Redesigning a minibinder for a bacterial cation-binding protein

The target is a cation-binding protein from Pseudomonadota, possibly a single domain of it: MRYPGHIGPMPAALLGEPLQFIAADHERQRLLCVLLDSIADAEVVQANAVADAVAYMGHDMQTHIIDEEEDLFPLLRRRARPNDEIDEALGRLAADHATDARLAEVIMRGLQAWQDHPKPVMSTSLRENLRAFAEGQRQHLALENAIILPMARLRLTAPDLASLAARMAARRGLALEQRVVHA

The starting design is a helical minibinder of 67 residues: MSEEEEAEEEAEEEAELGINKEAYQLVIALLKSGNSKLSKRNKEEIRELMGGMPEEELEELFKELSR

In silico complex, binder last:
Amino acid sequence: MRYPGHIGPMPAALLGEPLQFIAADHERQRLLCVLLDSIADAEVVQANAVADAVAYMGHDMQTHIIDEEEDLFPLLRRRARPNDEIDEALGRLAADHATDARLAEVIMRGLQAWQDHPKPVMSTSLRENLRAFAEGQRQHLALENAIILPMARLRLTAPDLASLAARMAARRGLALEQRVVHA
Amino acid sequence: MSEEEEAEEEAEEEAELGINKEAYQLVIALLKSGNSKLSKRNKEEIRELMGGMPEEELEELFKELSR
């Protein structure tokens, strides 16, 4: 049986376009939110749905947070003008990341325990935590899409973007695909 | 370059890249207020300034700003 929120593969072709990669990864995180809500609401939880959520949360979501915390946000701080007040936005997002990381750990333990001993529905507390994470994550992503990605497009230089792309690719153990750049 | 010329050049760059600096500045101001209240007027202003954002995502942004 199919389930909502199928998360597609990492968009490796976009690694040479790092802001597009991050935006595509935000769509994957939105699909994670749909997936977690569907798991919480299911009358019979689908094992493949849980496996997809655990796989994404256990690797790609963490890698995305590292892309932002170690690379994107520092570049934004370096390039922002004083009147951008970028630290207000980045401070909120870093706090969101910390809060979400703690809830993600709780959820991961719950989902993995369910995988060890599957039942038709999950406990009330796990379902509540899935919904709470999905709700907070949607709000977090809306802020990033509304202000961080546009500011990155405005402020980051071509060398900054090349450095970001190289670090993101290296973090994934991949070589950057040859890009065609038209002047 | 005068401050006036620099501001004009930035505004042209923002238009070319599709960035609404007024929307950005409003969101920053609301984050700074500590999110005690998000008025109906502020929501309407954000909707006008961020016309390309889906309504579903705007509603999530309002929730984030209200936290």

The site is mostly helical. The target's L143, A146, I147, M151 and L154 form a hydrophobic strip, bordered by acidic D84, E85 and D96 and basic R30, R92 and R155. The binder meets it mainly with its first and third helices.

All structures and outcomes here come from comparing computer-predicted interfaces, not from measurement. Each trial makes replacements in the reference, the best binder so far.

Trial 1. The binder's Y24 hydrogen-bonds to the backbone of target D84 and rests against target I147 and M151. Binder M53 and E57 cover target A142, N145 and A146. Does changing Y to R at position 24, M to A at 53 and E to V at 57 damage binding?

Result: It does; predicted binding suffers badly. No reliable pose emerges, so the cause is unclear.

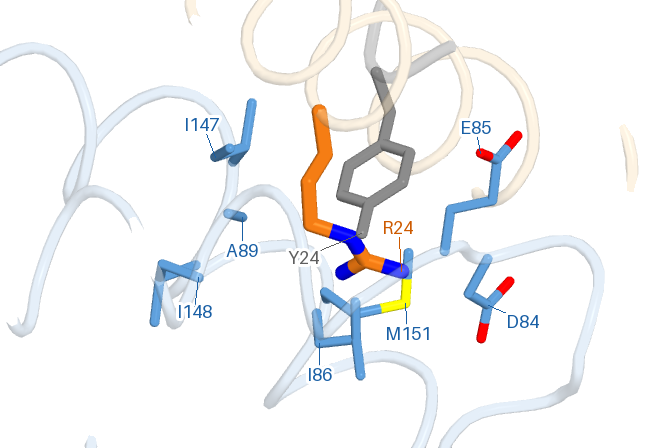
Y to R at position 24, overlaid on the reference pose near target D84, I147 and M151, with the old side chain gray, the new one orange and target residues blue. In every panel, a dashed line is a polar contact in that particular model; the discussion ignores those that don't recur across predictions.

Trial 2. Binder K32 forms a salt bridge with target E85, and binder E60 touches target R138 and Q139. Where does a variant with Y to R at position 24, K to R at 32 and E to W at 60 stand?

Result: Far behind the reference in predicted binding, with no dependable pose. Suspicion falls on the recurring R24.

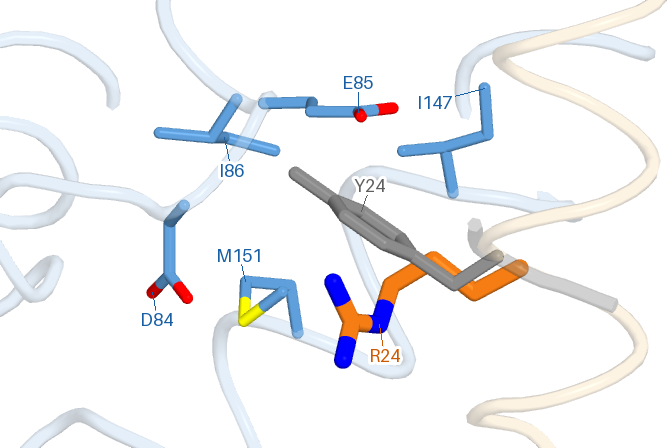
Y to R at position 24, near target D84, I147 and M151.

Trial 3. Binder L31 touches target R92 and L143, binder E64 pairs with that arginine, and binder N35 has no steady contact. Are L to M at position 31, N to A at 35 and E to V at 64 a gain or a loss?

Result: Neither, as predicted. V64 keeps its backbone hydrogen bond to target R92 and its packing on Q139 and L143, suggesting the lost salt bridge is dispensable.

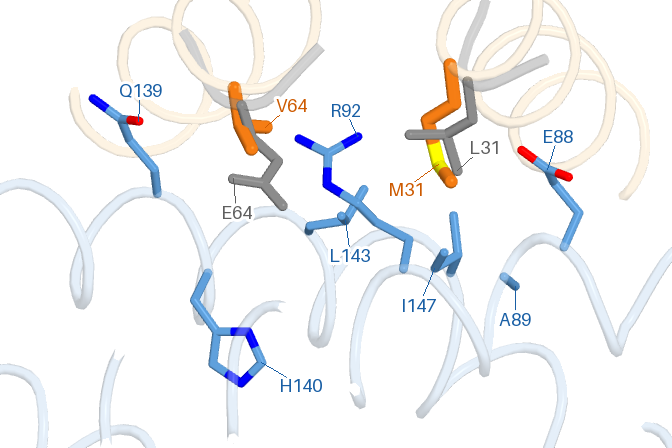
E to V at position 64 and L to M at 31, near target R92, Q139 and L143.

Trial 4. Binder K21 pairs with target D84 and touches M151, while binder K63 touches target Q139. Does changing K to H at position 21, K to R at 32 and K to T at 63 hurt binding?

Result: It does; predicted binding suffers. H21 gives up those contacts while the other replacements keep their partners, making position 21 the likely cause.

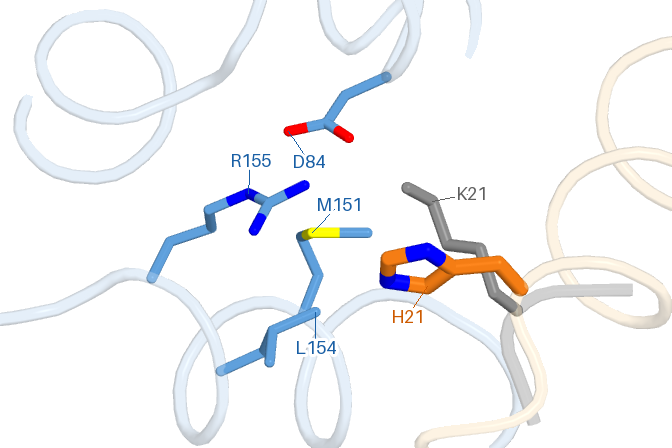
K to H at position 21, near target D84, M151 and R155.

Trial 5. Binder E13 grazes target L154, binder E14 leans on it, and binder L61 sits against target A142, L143 and A146. Where do E to Q at position 13, E to R at 14 and L to A at 61 leave the design?

Result: Far behind in predicted binding, without a trustworthy pose. Alanine may be too small to cover the hydrophobic strip, though its effect is not isolated.

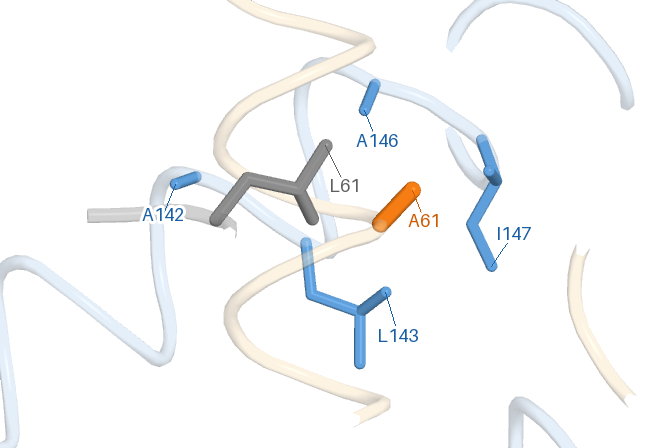
L to A at position 61, overlaid on the reference pose near target A142, L143 and A146.

Trial 6. Binder E10 forms salt bridges with target R81 and R155. Would E to W at position 10, Y to K at 24 and K to Y at 63 be a gain or a loss?

Result: A large predicted loss, and the binder's placement is uncertain. A charge at 24 plausibly sits poorly against target I147 and M151.

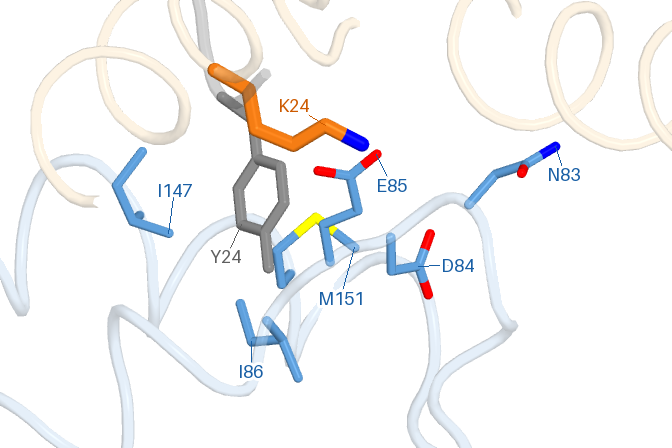
Y to K at position 24, near target D84, I147 and M151.

Trial 7. Binder R67 pairs with target D96. Does changing Y to L at position 24, E to K at 60 and R to W at 67 damage binding?

Result: It does; predicted binding falls sharply, with no settled pose. Hydrophobicity alone may not be enough at 24.

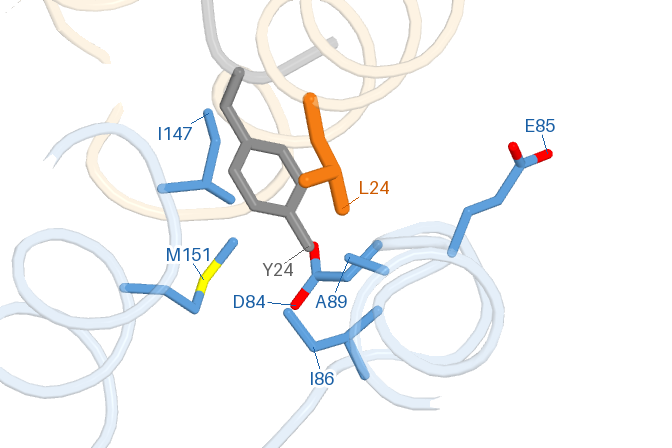
Y to L at position 24, near target D84, I86 and I147.

Trial 8. Binder L17 and V27 touch target L154 and I147 respectively. Binder K21 pairs with target D84 but lies near the target's positive R155. Where do L to Q at position 17, K to Y at 21 and V to I at 27 put the design?

Result: Ahead in predicted binding, so this becomes the reference. Y21 hydrogen-bonds to target D84 and the N83 backbone, and lies against M151 and L154. Q17 only skims the target, and I27 keeps the same partner. Trading charge repulsion for ring packing probably helps, though the replacements share the credit.

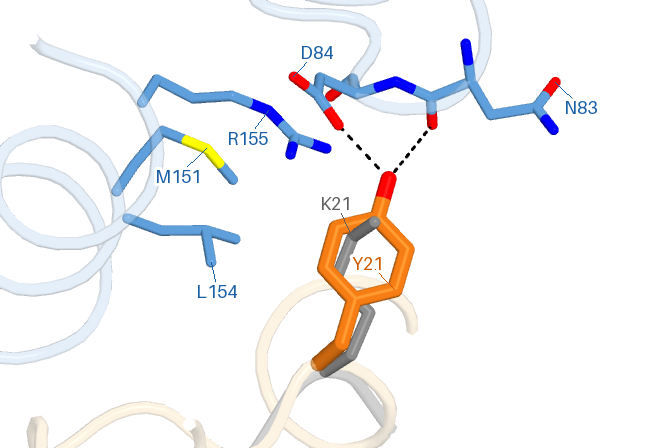
K to Y at position 21, near target N83, D84, M151 and L154.

Trial 9. Binder K32 and E64 pair with target E85 and R92, and binder L61 covers the strip. Are K to F at position 32, L to F at 61 and E to R at 64 a gain or a loss?

Result: A large predicted loss, with no credible pose. F61 may crowd the strip, or R64 may repel target R92.

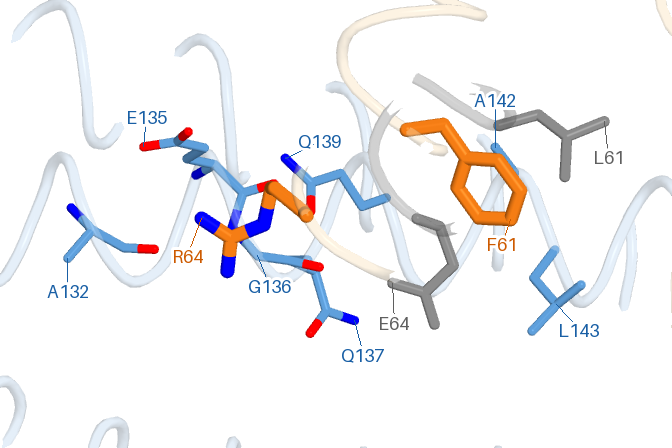
E to R at position 64 and L to F at 61, overlaid on the reference pose near target Q139, A142 and L143.

Trial 10. Binder Y21 spans target D84 and M151, while binder Q25 and R67 lie near target N83 and R92. Does changing Y to D at position 21, Q to N at 25 and R to N at 67 weaken binding?

Result: It does; predicted binding drops. N67 hydrogen-bonds to target Q139, but D21 and N25 make no lasting contact. Aspartate is probably too short and unwelcome beside target D84.

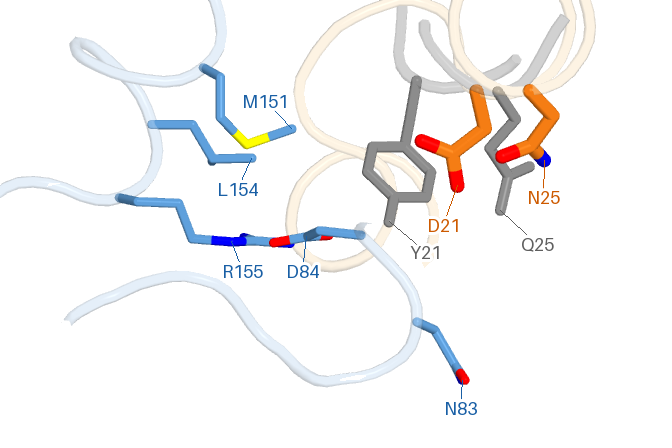
Y to D at position 21 and Q to N at 25, near target N83, D84 and M151.

Trial 11. Binder Y24, K63 and R67 still sit by target D84, Q139 and R92 respectively. Where does a variant with Y to W at position 24, K to Y at 63 and R to I at 67 stand?

Result: Far behind the reference in predicted binding. W24 keeps tyrosine's contacts and adds target I86, so the contacts do not explain the drop.

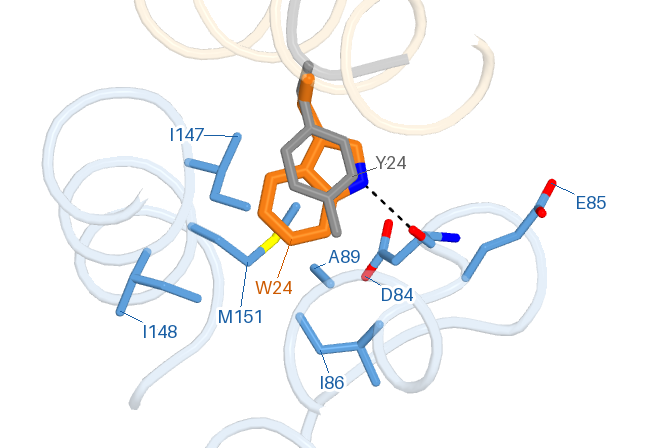
Y to W at position 24, near target D84, I86, I147 and M151.

Trial 12. Binder Y24, K32 and E60 retain their original partners, including target D84, E85 and R138. Would Y to R at position 24, K to P at 32 and E to H at 60 be a gain or a loss?

Result: A large predicted loss. The binder shifts, its positions 21 and 24 lose their hydrogen bonds to target D84, and the salt bridge to target E85 disappears. Proline may also distort the first helix.

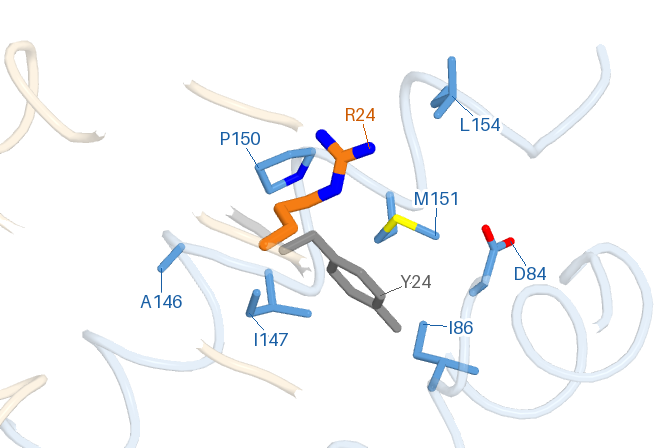
Y to R at position 24, near target D84, I147 and M151.

Trial 13. Binder M53 touches target N145 and A146, binder E57 hydrogen-bonds to that asparagine, and binder E60 meets target R138 and Q139. Does changing M to I at position 53 and E to D at both 57 and 60 damage binding?

Result: It doesn't; predicted binding is stable. A new salt bridge from D57 to target R30 may offset the lost contacts with target N145.

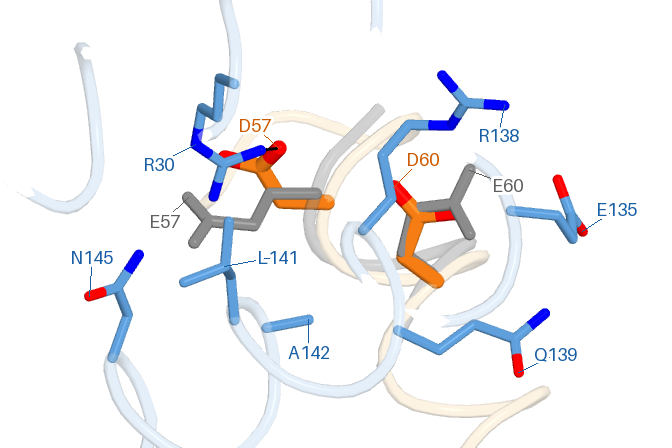
E to D at positions 57 and 60, near target R30, R138 and N145.

Trial 14. Binder Y21, E57 and E64 make polar contacts with target D84, N145 and R92 respectively. Where do Y to W at position 21, E to M at 57 and E to L at 64 leave the design?

Result: Behind the reference in predicted binding. Much of the packing survives, but those side-chain bonds vanish. Since valine is tolerated at 64, the hydrogen bonds at 21 or 57 probably matter more.

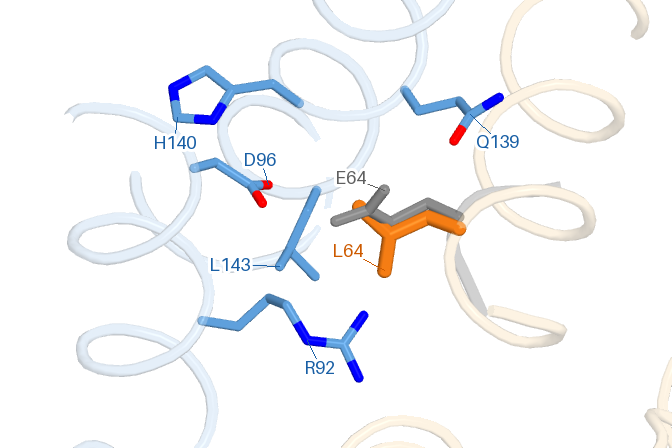
E to L at position 64, near target R92, Q139 and L143.

Trial 15. Binder M50 touches target A146, binder E60 meets target R138 and Q139, and binder E64 lies near the similarly charged target D96. Are M to L at position 50, E to D at 60 and E to Y at 64 a gain or a loss?

Result: A predicted gain, and all three enter the reference. Y64 hydrogen-bonds to target D96 and nestles against Q139, H140 and L143. D60 pairs with target R30, while L50 makes little contact. Because D60 also appears in neutral trial 13, Y64 is the likelier contributor, replacing repulsion with a hydrogen bond.

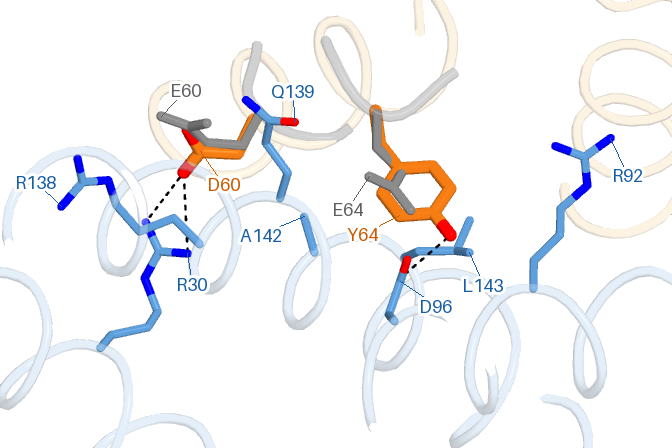
E to Y at position 64 and E to D at 60, near target R30, D96 and Q139.

Trial 16. Binder Q25 and N35 lack steady contacts, while binder K32 meets target E85 and E88. Does changing Q to K at position 25, K to R at 32 and N to L at 35 harm binding?

Result: It doesn't; predicted binding holds steady. K25 bonds to target E85 and the N83 backbone without evident benefit, perhaps because water competes for these groups.

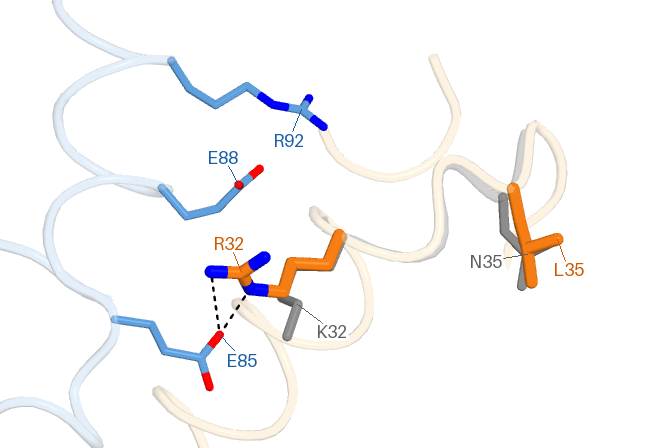
K to R at position 32 and N to L at 35, near target E85, E88 and R92.

Trial 17. Binder K32 pairs with target E85, while binder S36 and E45 have no regular partners. Where does a variant with K to R at position 32, S to K at 36 and E to R at 45 stand?

Result: Level with the reference in predicted binding. R32 preserves the salt bridge, and the other replacements stay unengaged.

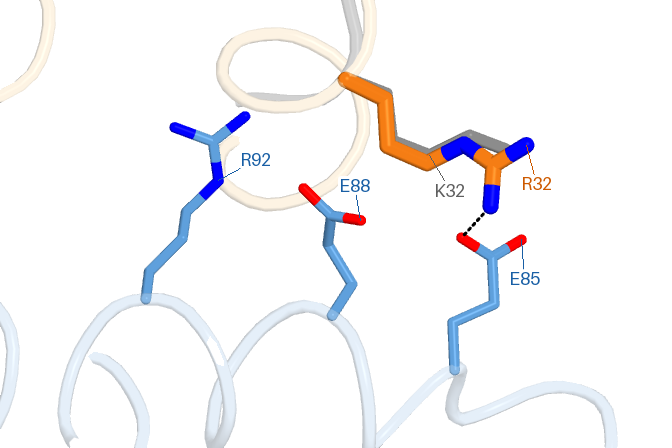
K to R at position 32, near target E85, E88 and R92.

The best design comes from trial 15 and includes the replacements from trial 8. It has a confidently modelled interface and is predicted to bind better than the start: MSEEEEAEEEAEEEAEQGINYEAYQLIIALLKSGNSKLSKRNKEEIRELLGGMPEEELEDLFKYLSR

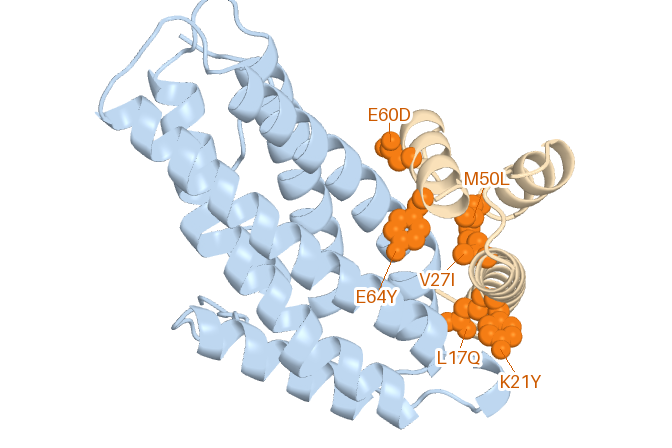
The final complex, with the target pale blue, the binder pale orange and side chains that differ from the start as orange spheres.

For this target, the predictions favor tyrosines at binder positions 21, 24 and 64, where a ring can cover the hydrophobic strip while hydrogen-bonding to target D84 or D96. Between them, they favor keeping medium-sized hydrophobic side chains at 27, 31 and 61. Lysine or arginine at 32 suits target E85, and acidic residues at 57 and 60 suit the edge around target R30 and N145.

The predictions argue against replacing binder Y24, resizing L61, putting proline in the first helix, or choosing a residue at 21 that loses its bond to target D84. Because the replacements come in groups, each of these preferences remains an inference.